The target, an endonuclease domain-containing protein from Microbacterium: MHRRLLGGRGSKVRRLALDLAVDGSESPKESELRVLLVMAGLPTPECNVEIFHGHRFVARVDLLYRDARLVIEYDGDYHRDPRQWSRDQSRRAELESLGYRVTVVTARDFDAPEALLMRIRRLLGQADA

The starting design, a 73-residue minibinder: MSEEEILRERLRAFEEFAREIERRFTPEEILEPHFEEVLRLVERFLDRLDGGFTEEQAAVLIAALFRRVERRR

Modelled complex:
């Protein structure tokens, strides 16, 4: 399917769309969030980025603004598993020790997208405004 | 109209268009025999909107539509 996005005068747009569509690890909510951010005029974030410290795997993050060192995570199962919660806190602490900021987006944030966008803009501006 | 209202209106317009595509075609039709036709319809829709979309905005919307269709398969 994805190979059908090539050709024609809009080939740059079609190639960009192909690159975005073939990232097979993006969840529906990550897609919705990326659309919201880009449609609001923010840069396109990277999706499902693996972060390493030296050779050690640290985390796979949902969305990343690499230049701003801003990690955006969608919380799908925050309240279900104490072990998962502890692993998430340790992962977040390590990301923060490496200079990343981590913000968590919930389903409720999608009910107030203007407030969510304002929060993301502030975090991006804090990185090097 | 505020920037937030414009954003909301553009997202709503694209959603309505995406639903029309999904009503006209099954996911299998969109992904196989009508792929190029649907892509051209999406590109014309995006070109007709006042002010236009940037290339990044158009690309992310096209990708989101096709991933949504693929998930409904």
């Amino acid at each position: 399917m994805h190979r059908r996005l090539l050709g024609g005068r809009g080939s740059k747009v079609r190639r960009l769309a192909l690159d975005l569509a073939v990232d097979g690890s993006e969840s529906p909510k990550e897609s919705e969030l990326r659309v919201l951010l880009v449609m609001a005029g923010l840069p396109t974030p990277e999706c499902n980025v693996e972060i390493f410290h030296g050779h050690r795997f640290v985390a796979r993050v949902d969305l990343l603004y690499r230049d701003a060192r801003l990690v955006i995570e969608y919380d799908g199962d925050y309240h279900r598993d104490p072990r998962q919660w502890s692993r998430d806190q340790s992962r977040r602490a390590e990301l923060e020790s490496l200079g990343y900021r981590v913000t968590v987006v919930t389903a409720r944030d999608f009910d107030a997208p203007e407030a969510l966008l304002m929060r993301i803009r502030r975090l991006l501006g804090q990185a090097d405004a | 109209m505020s920037e937030e209202e414009i954003l909301r209106e553009r997202l709503r317009a694209f959603e309505e268009f995406a639903r029309e595509i999904e009503r006209r075609f099954t996911p299998e039709e969109i992904l196989e025999p009508h792929f190029e036709e649907v892509l051209r319809l999406v590109e014309r829709f995006l070109d007709r909107l006042d002010g236009g979309f940037t290339e990044e905005q158009a690309a992310v919307l096209i990708a989101a539509l096709f991933r949504r269709v693929e998930r409904r398969r």

The site was mostly helical, centred on target residues K12 to A21 and P28 to A40, with a further patch around E114. The binder's third helix laid A59, V60, L61, I62 and A63 across a largely hydrophobic target surface that included A17, L20, V35 and V38. Helix 1 reached target M39, A40 and E114, and helix 2 met target R14.

All structures and effects here were computed by modelling and comparing complexes, and none was measured. Each trial mutated the best design so far, called the incumbent.

Trial 1 made R8→K in helix 1, where the arginine formed a salt bridge with target E114. One would expect this variant to bind about as tightly as the incumbent, which stayed in place. The lysine kept the charge but found no steady partner, suggesting that this bridge contributed little.

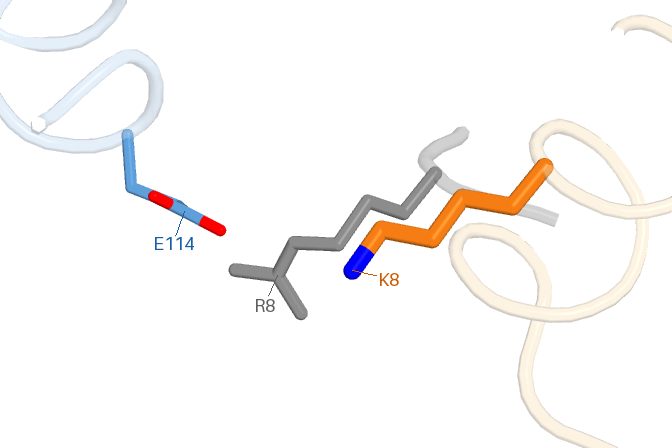
R8→K beside target E114, with the old side chain in gray, the new one in orange and the target in blue. In every panel, a dashed line is a polar contact in that particular model; only those that persist from model to model count as bonds in the text.

Trial 2 made L7→A + F35→V. In helix 1, L7 rested against target M39 and A40, while F35 in helix 2 had no steady target contact. Engineered into the incumbent, the pair tightened predicted binding and was carried forward. The binder shifted: A7 touched target A40, the new valine met target R14, and binder E4 reached target M118 and R121, although some contacts with target M39 were lost. A smaller residue at position 7 may have let helix 1 settle differently, but this trial alone could not apportion the credit.

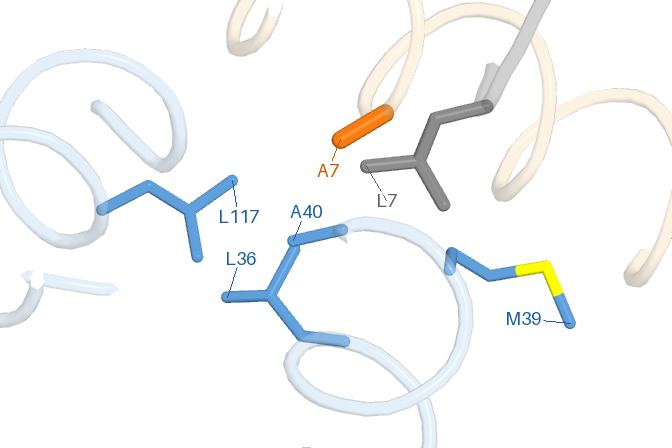
L7→A among target L36, M39, A40 and L117.

Trial 3 made F53→V in the loop before helix 3, where the ring lay against target V38. With this mutation, the binder was predicted to bind far worse, and the incumbent stood. The valine made no steady contact, and binder Q57 lost its hydrogen bond to the backbone of target L42. The large ring probably both covered the hydrophobic surface and helped position the start of helix 3.

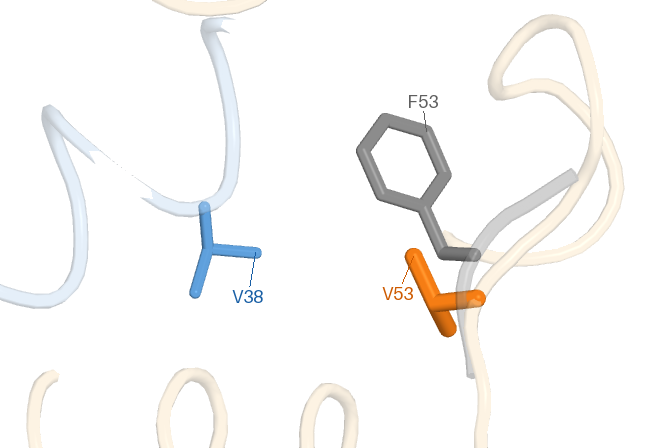
F53→V beside target V38.

Trial 4 made R10→Y + R40→I + D47→N. In helix 1, R10 touched target M39 and hydrogen-bonded to its backbone. In helix 2, R40 only grazed target L6, and D47 had no steady contact. With all three present, the binder's hold was expected to loosen greatly, and they were dropped. No reliable placement of the binder emerged. Losing the R10 hydrogen bond was a plausible cause, but no mutation was tested alone.

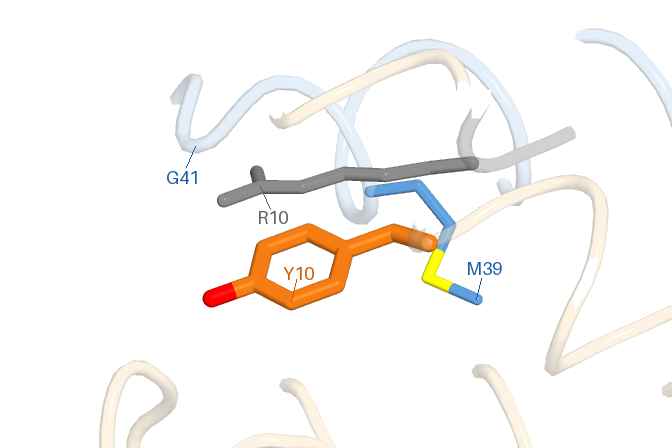
R10→Y beside target M39 and G41.

Trial 5 made F53→N + Q57→F + A63→I. F53 and, in helix 3, Q57 both touched target V38, with Q57 also bonding to the backbone of target L42, while A63 sat against target L20 and A21. One would expect this variant to bind far more weakly than the incumbent, which was retained. The complex could not be modelled with confidence. A lost ring, a lost hydrogen bond or crowding at a snug alanine could each have contributed.

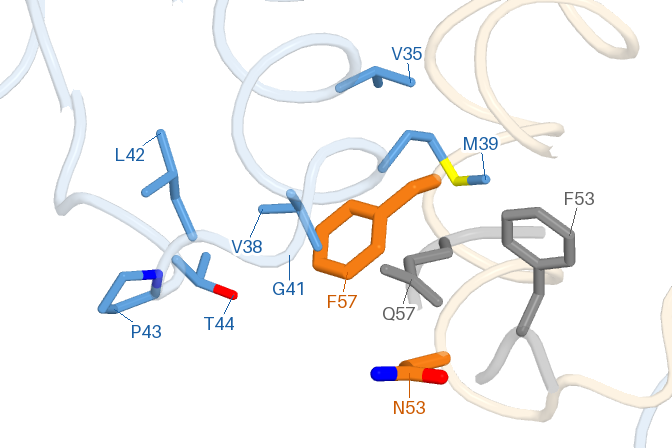
Q57→F and F53→N near target V35, V38, M39 and G41 to T44.

Trial 6 made V35→F, restoring the original helix 2 residue where the valine touched target R14. Built into the incumbent, the mutation tightened modelled binding and was kept. The ring covered target V13 as well as R14, and binder L11 regained target M39. In the shifted arrangement, phenylalanine seemed to bury more nonpolar surface, including the arginine's hydrocarbon stem. The new incumbent differed from the start only by L7→A, which isolated that mutation as beneficial.

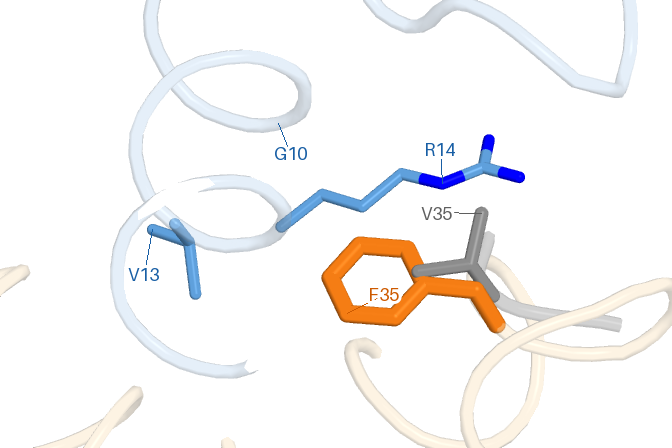
V35→F beside target G10, V13 and R14.

Trial 7 made E32→Y + Q57→H. Binder E32, in helix 2, formed a salt bridge with target R14, and Q57 contacted target V38 and the L42 backbone. With these changes, the binder was predicted to bind worse, so neither was kept. Tyrosine still touched target R14 and histidine still touched target V38, but the salt bridge and hydrogen bond were gone. Either loss may have mattered, and a new bridge from binder R68 to the target's own E32 evidently did not compensate.

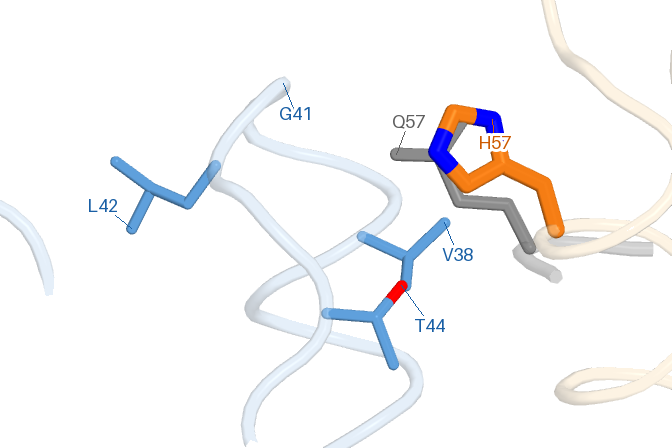
Q57→H among target V38, G41, L42 and T44.

Trial 8 made A58→K in helix 3, where the alanine just brushed target V13. With lysine present, the binder's computed hold loosened sharply, and the incumbent remained. There was no dependable bound structure to inspect. A long, charged side chain may simply not have fitted so close to a hydrophobic part of the target.

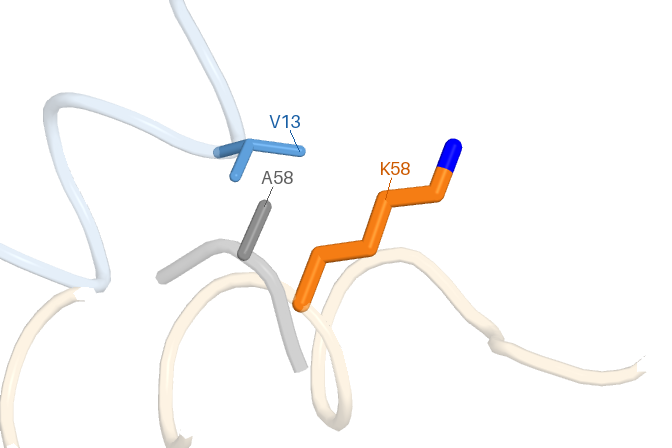
A58→K beside target V13.

Trial 9 made E3→D + F53→M + E56→V. E3 in helix 1 formed a salt bridge with target R121, F53 lay against target V38, and E56 in helix 3 skimmed target L16 and T44. One would expect the variant to bind more weakly than the incumbent, and it was set aside. The shorter aspartate hardly reached target R121, methionine turned to target L5, and valine met target T44. Binder Q57 lost its backbone hydrogen bond, as it had with F53→V, which made position 53 a suspect without proving it responsible.

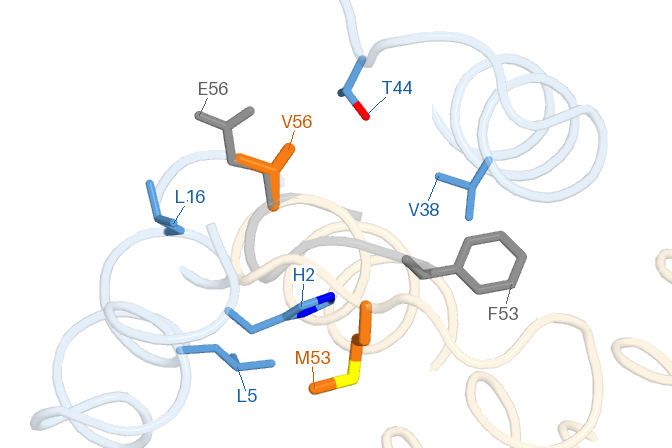
F53→M and E56→V with target H2, L5, L16, V38 and T44.

Trial 10 made E36→G + E43→F in helix 2, where E36 touched target L6 and E43 formed a salt bridge with target R9. Engineered into the incumbent, the pair roughly preserved predicted binding and was not adopted. Glycine made no steady contact, and phenylalanine only grazed target L5. These contacts near the target's N terminus appeared dispensable.

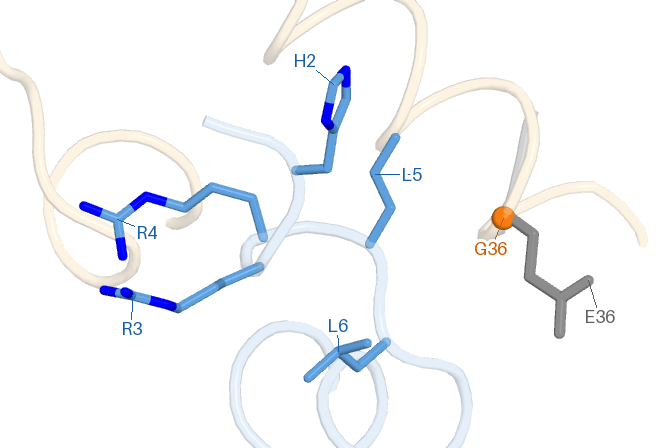
E36→G near target residues H2 to L6.

Trial 11 made R67→K in helix 3, where the arginine hydrogen-bonded to the backbone of target L20 and formed a salt bridge with target E26. With this mutation, the binder was expected to bind about equally well, and the incumbent was unchanged. Lysine instead touched target A21 and bonded to the backbones of target A21 and G24, apparently an even trade of polar contacts.

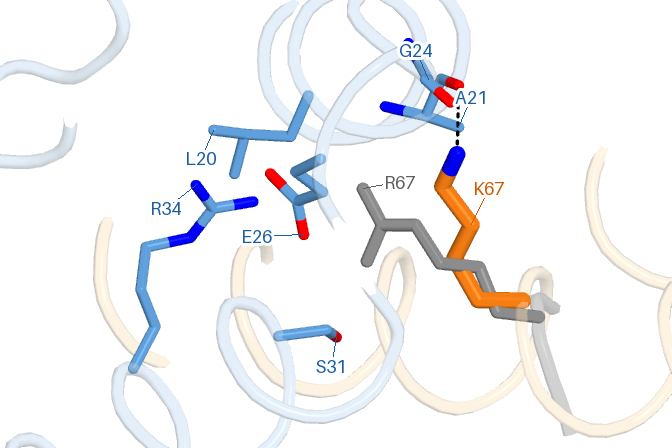
R67→K among target L20, A21, G24, E26, S31 and R34.

Trial 12 made E4→R in helix 1, where the glutamate lay against target E114 and M118 and formed a salt bridge with target R121. With arginine present, the binder's predicted hold loosened, so E4 stayed. Of those partners, the arginine kept only E114. Reversing the charge probably cost a useful anchor to this target helix.

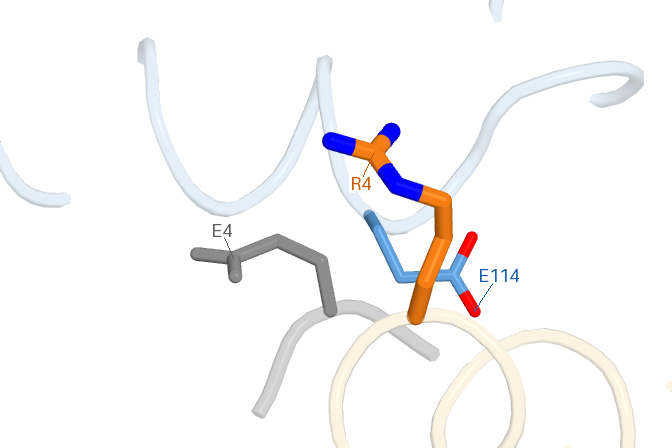
E4→R beside target E114, with the old binder laid onto the new pose.

Trial 13 made F35→Q, where the ring covered target V13 and R14. One would expect this variant to bind much more weakly than the incumbent, and it was discarded. Glutamine found no steady contact and the binder shifted, breaking the salt bridges from binder E32 to target R14 and from binder E4 to target R121. Together with the valine result, this suggested that a hydrophobic side chain here, preferably a large one, helped seat the whole binder.

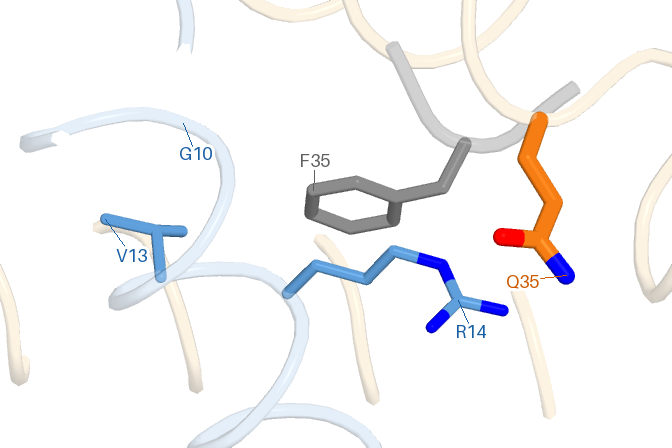
F35→Q beside target G10, V13 and R14.

Trial 14 made P33→G + G52→P + R67→K. Neither P33 in helix 2 nor G52 in the loop had a steady target contact, while R67 engaged target L20 and E26. Built into the incumbent, the three tightened modelled binding and were all carried forward. G33 and P52 made no steady contact either. K67 bonded to the backbone of target L20 and touched target A21, though it lay near the like charge of target R34. Binder A7 gained target M39, and binder R71 gained target P28.

Those last two contacts had also appeared with R67→K alone, which was neutral, so the contacts did not explain the gain. The proline and glycine changes may have adjusted the binder's backbone, perhaps by stiffening the loop.

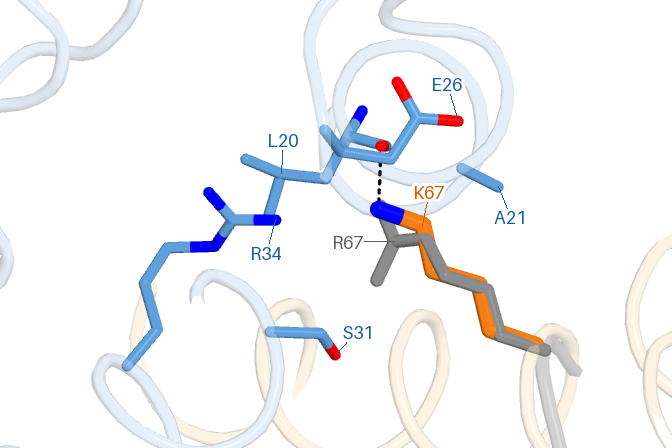
R67→K among target L20, A21, E26, S31 and R34.

Trial 15 made Q57→Y, where the glutamine touched target V38 and bonded to the backbone of target L42. With this change, the binder was predicted to bind worse, and glutamine was retained. Tyrosine kept both interactions, reached target G41 and T44, and added a hydrogen bond to the G41 backbone. However, binder F53 and L61 both lost target V38. The bulky ring seemed to win its contacts at the expense of its neighbours' more valuable packing.

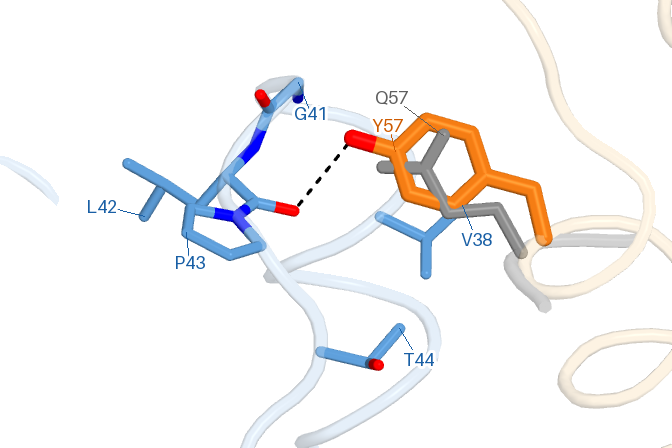
Q57→Y among target V38, G41, L42, P43 and T44.

Trial 16 made R10→T + L61→F. R10 touched target M39 and bonded to its backbone, and L61 in helix 3 nestled among target V35, V38 and M39. With both mutations present, the binder's hold was expected to loosen greatly, and the incumbent stood. Threonine still touched target M39 but lost the hydrogen bond, and phenylalanine kept only target V35. Helix 1 changed partners too, with binder E4 losing target L117, M118 and R121. An oversized residue at 61, the missing bond at 10, or both could have unsettled the interface.

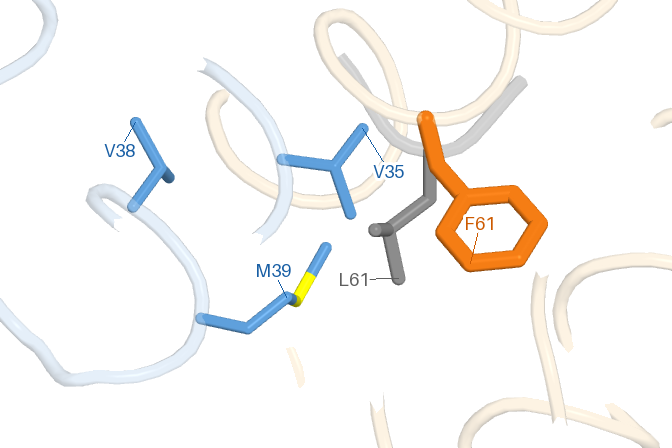
L61→F beside target V35, V38 and M39.

Trial 17 made E3→R, where the glutamate formed a salt bridge with target R121. One would expect this variant to bind about as tightly as the incumbent, which it did not replace. The arginine still lay against target R121 despite their like charges. Exposure to solvent near the chain's end may have made charge less important here than at position 4.

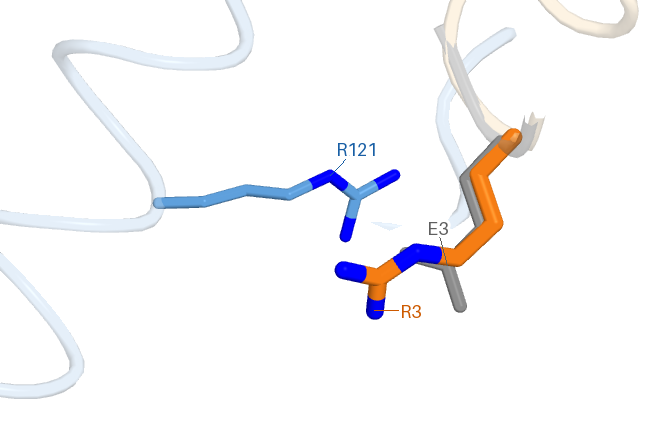
E3→R beside target R121.

The best design was the incumbent from trial 14, which carried L7→A + P33→G + G52→P + R67→K. It was predicted to bind far better than the start, with a confidently modelled interface.

Its sequence: MSEEEIARERLRAFEEFAREIERRFTPEEILEGHFEEVLRLVERFLDRLDGPFTEEQAAVLIAALFKRVERRR

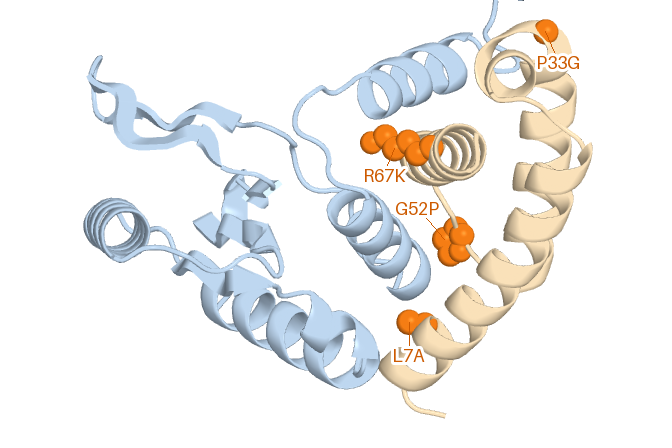
The whole final complex, with the target in pale blue, the binder in pale orange and side chains that differ from the start as orange spheres.

Overall, the predictions favored a binder with a closely fitted hydrophobic face on helix 3: A59, I62 and A63 against the target's L16 to L20 stretch, and V60 and L61 against target V35 and V38. Around it, they favored a small alanine at binder position 7, phenylalanine at 35 over target V13 and R14, and phenylalanine at 53 on target V38. The preferred polar anchors were glutamate at 4, paired with target R121, and glutamine at 57, bonded to the target backbone. Support for binder R10, E32 and L61 came only from combined mutations, as did support for G33 and P52.

The predictions tolerated either arginine or lysine at binder positions 8 and 67, a charge reversal at 3, and the joint loss of the glutamates at 36 and 43. They disfavored smaller or polar replacements for the rings at 35 and 53, a positive side chain at 4 or 58, and an aromatic ring at 57, even one that made additional contacts of its own.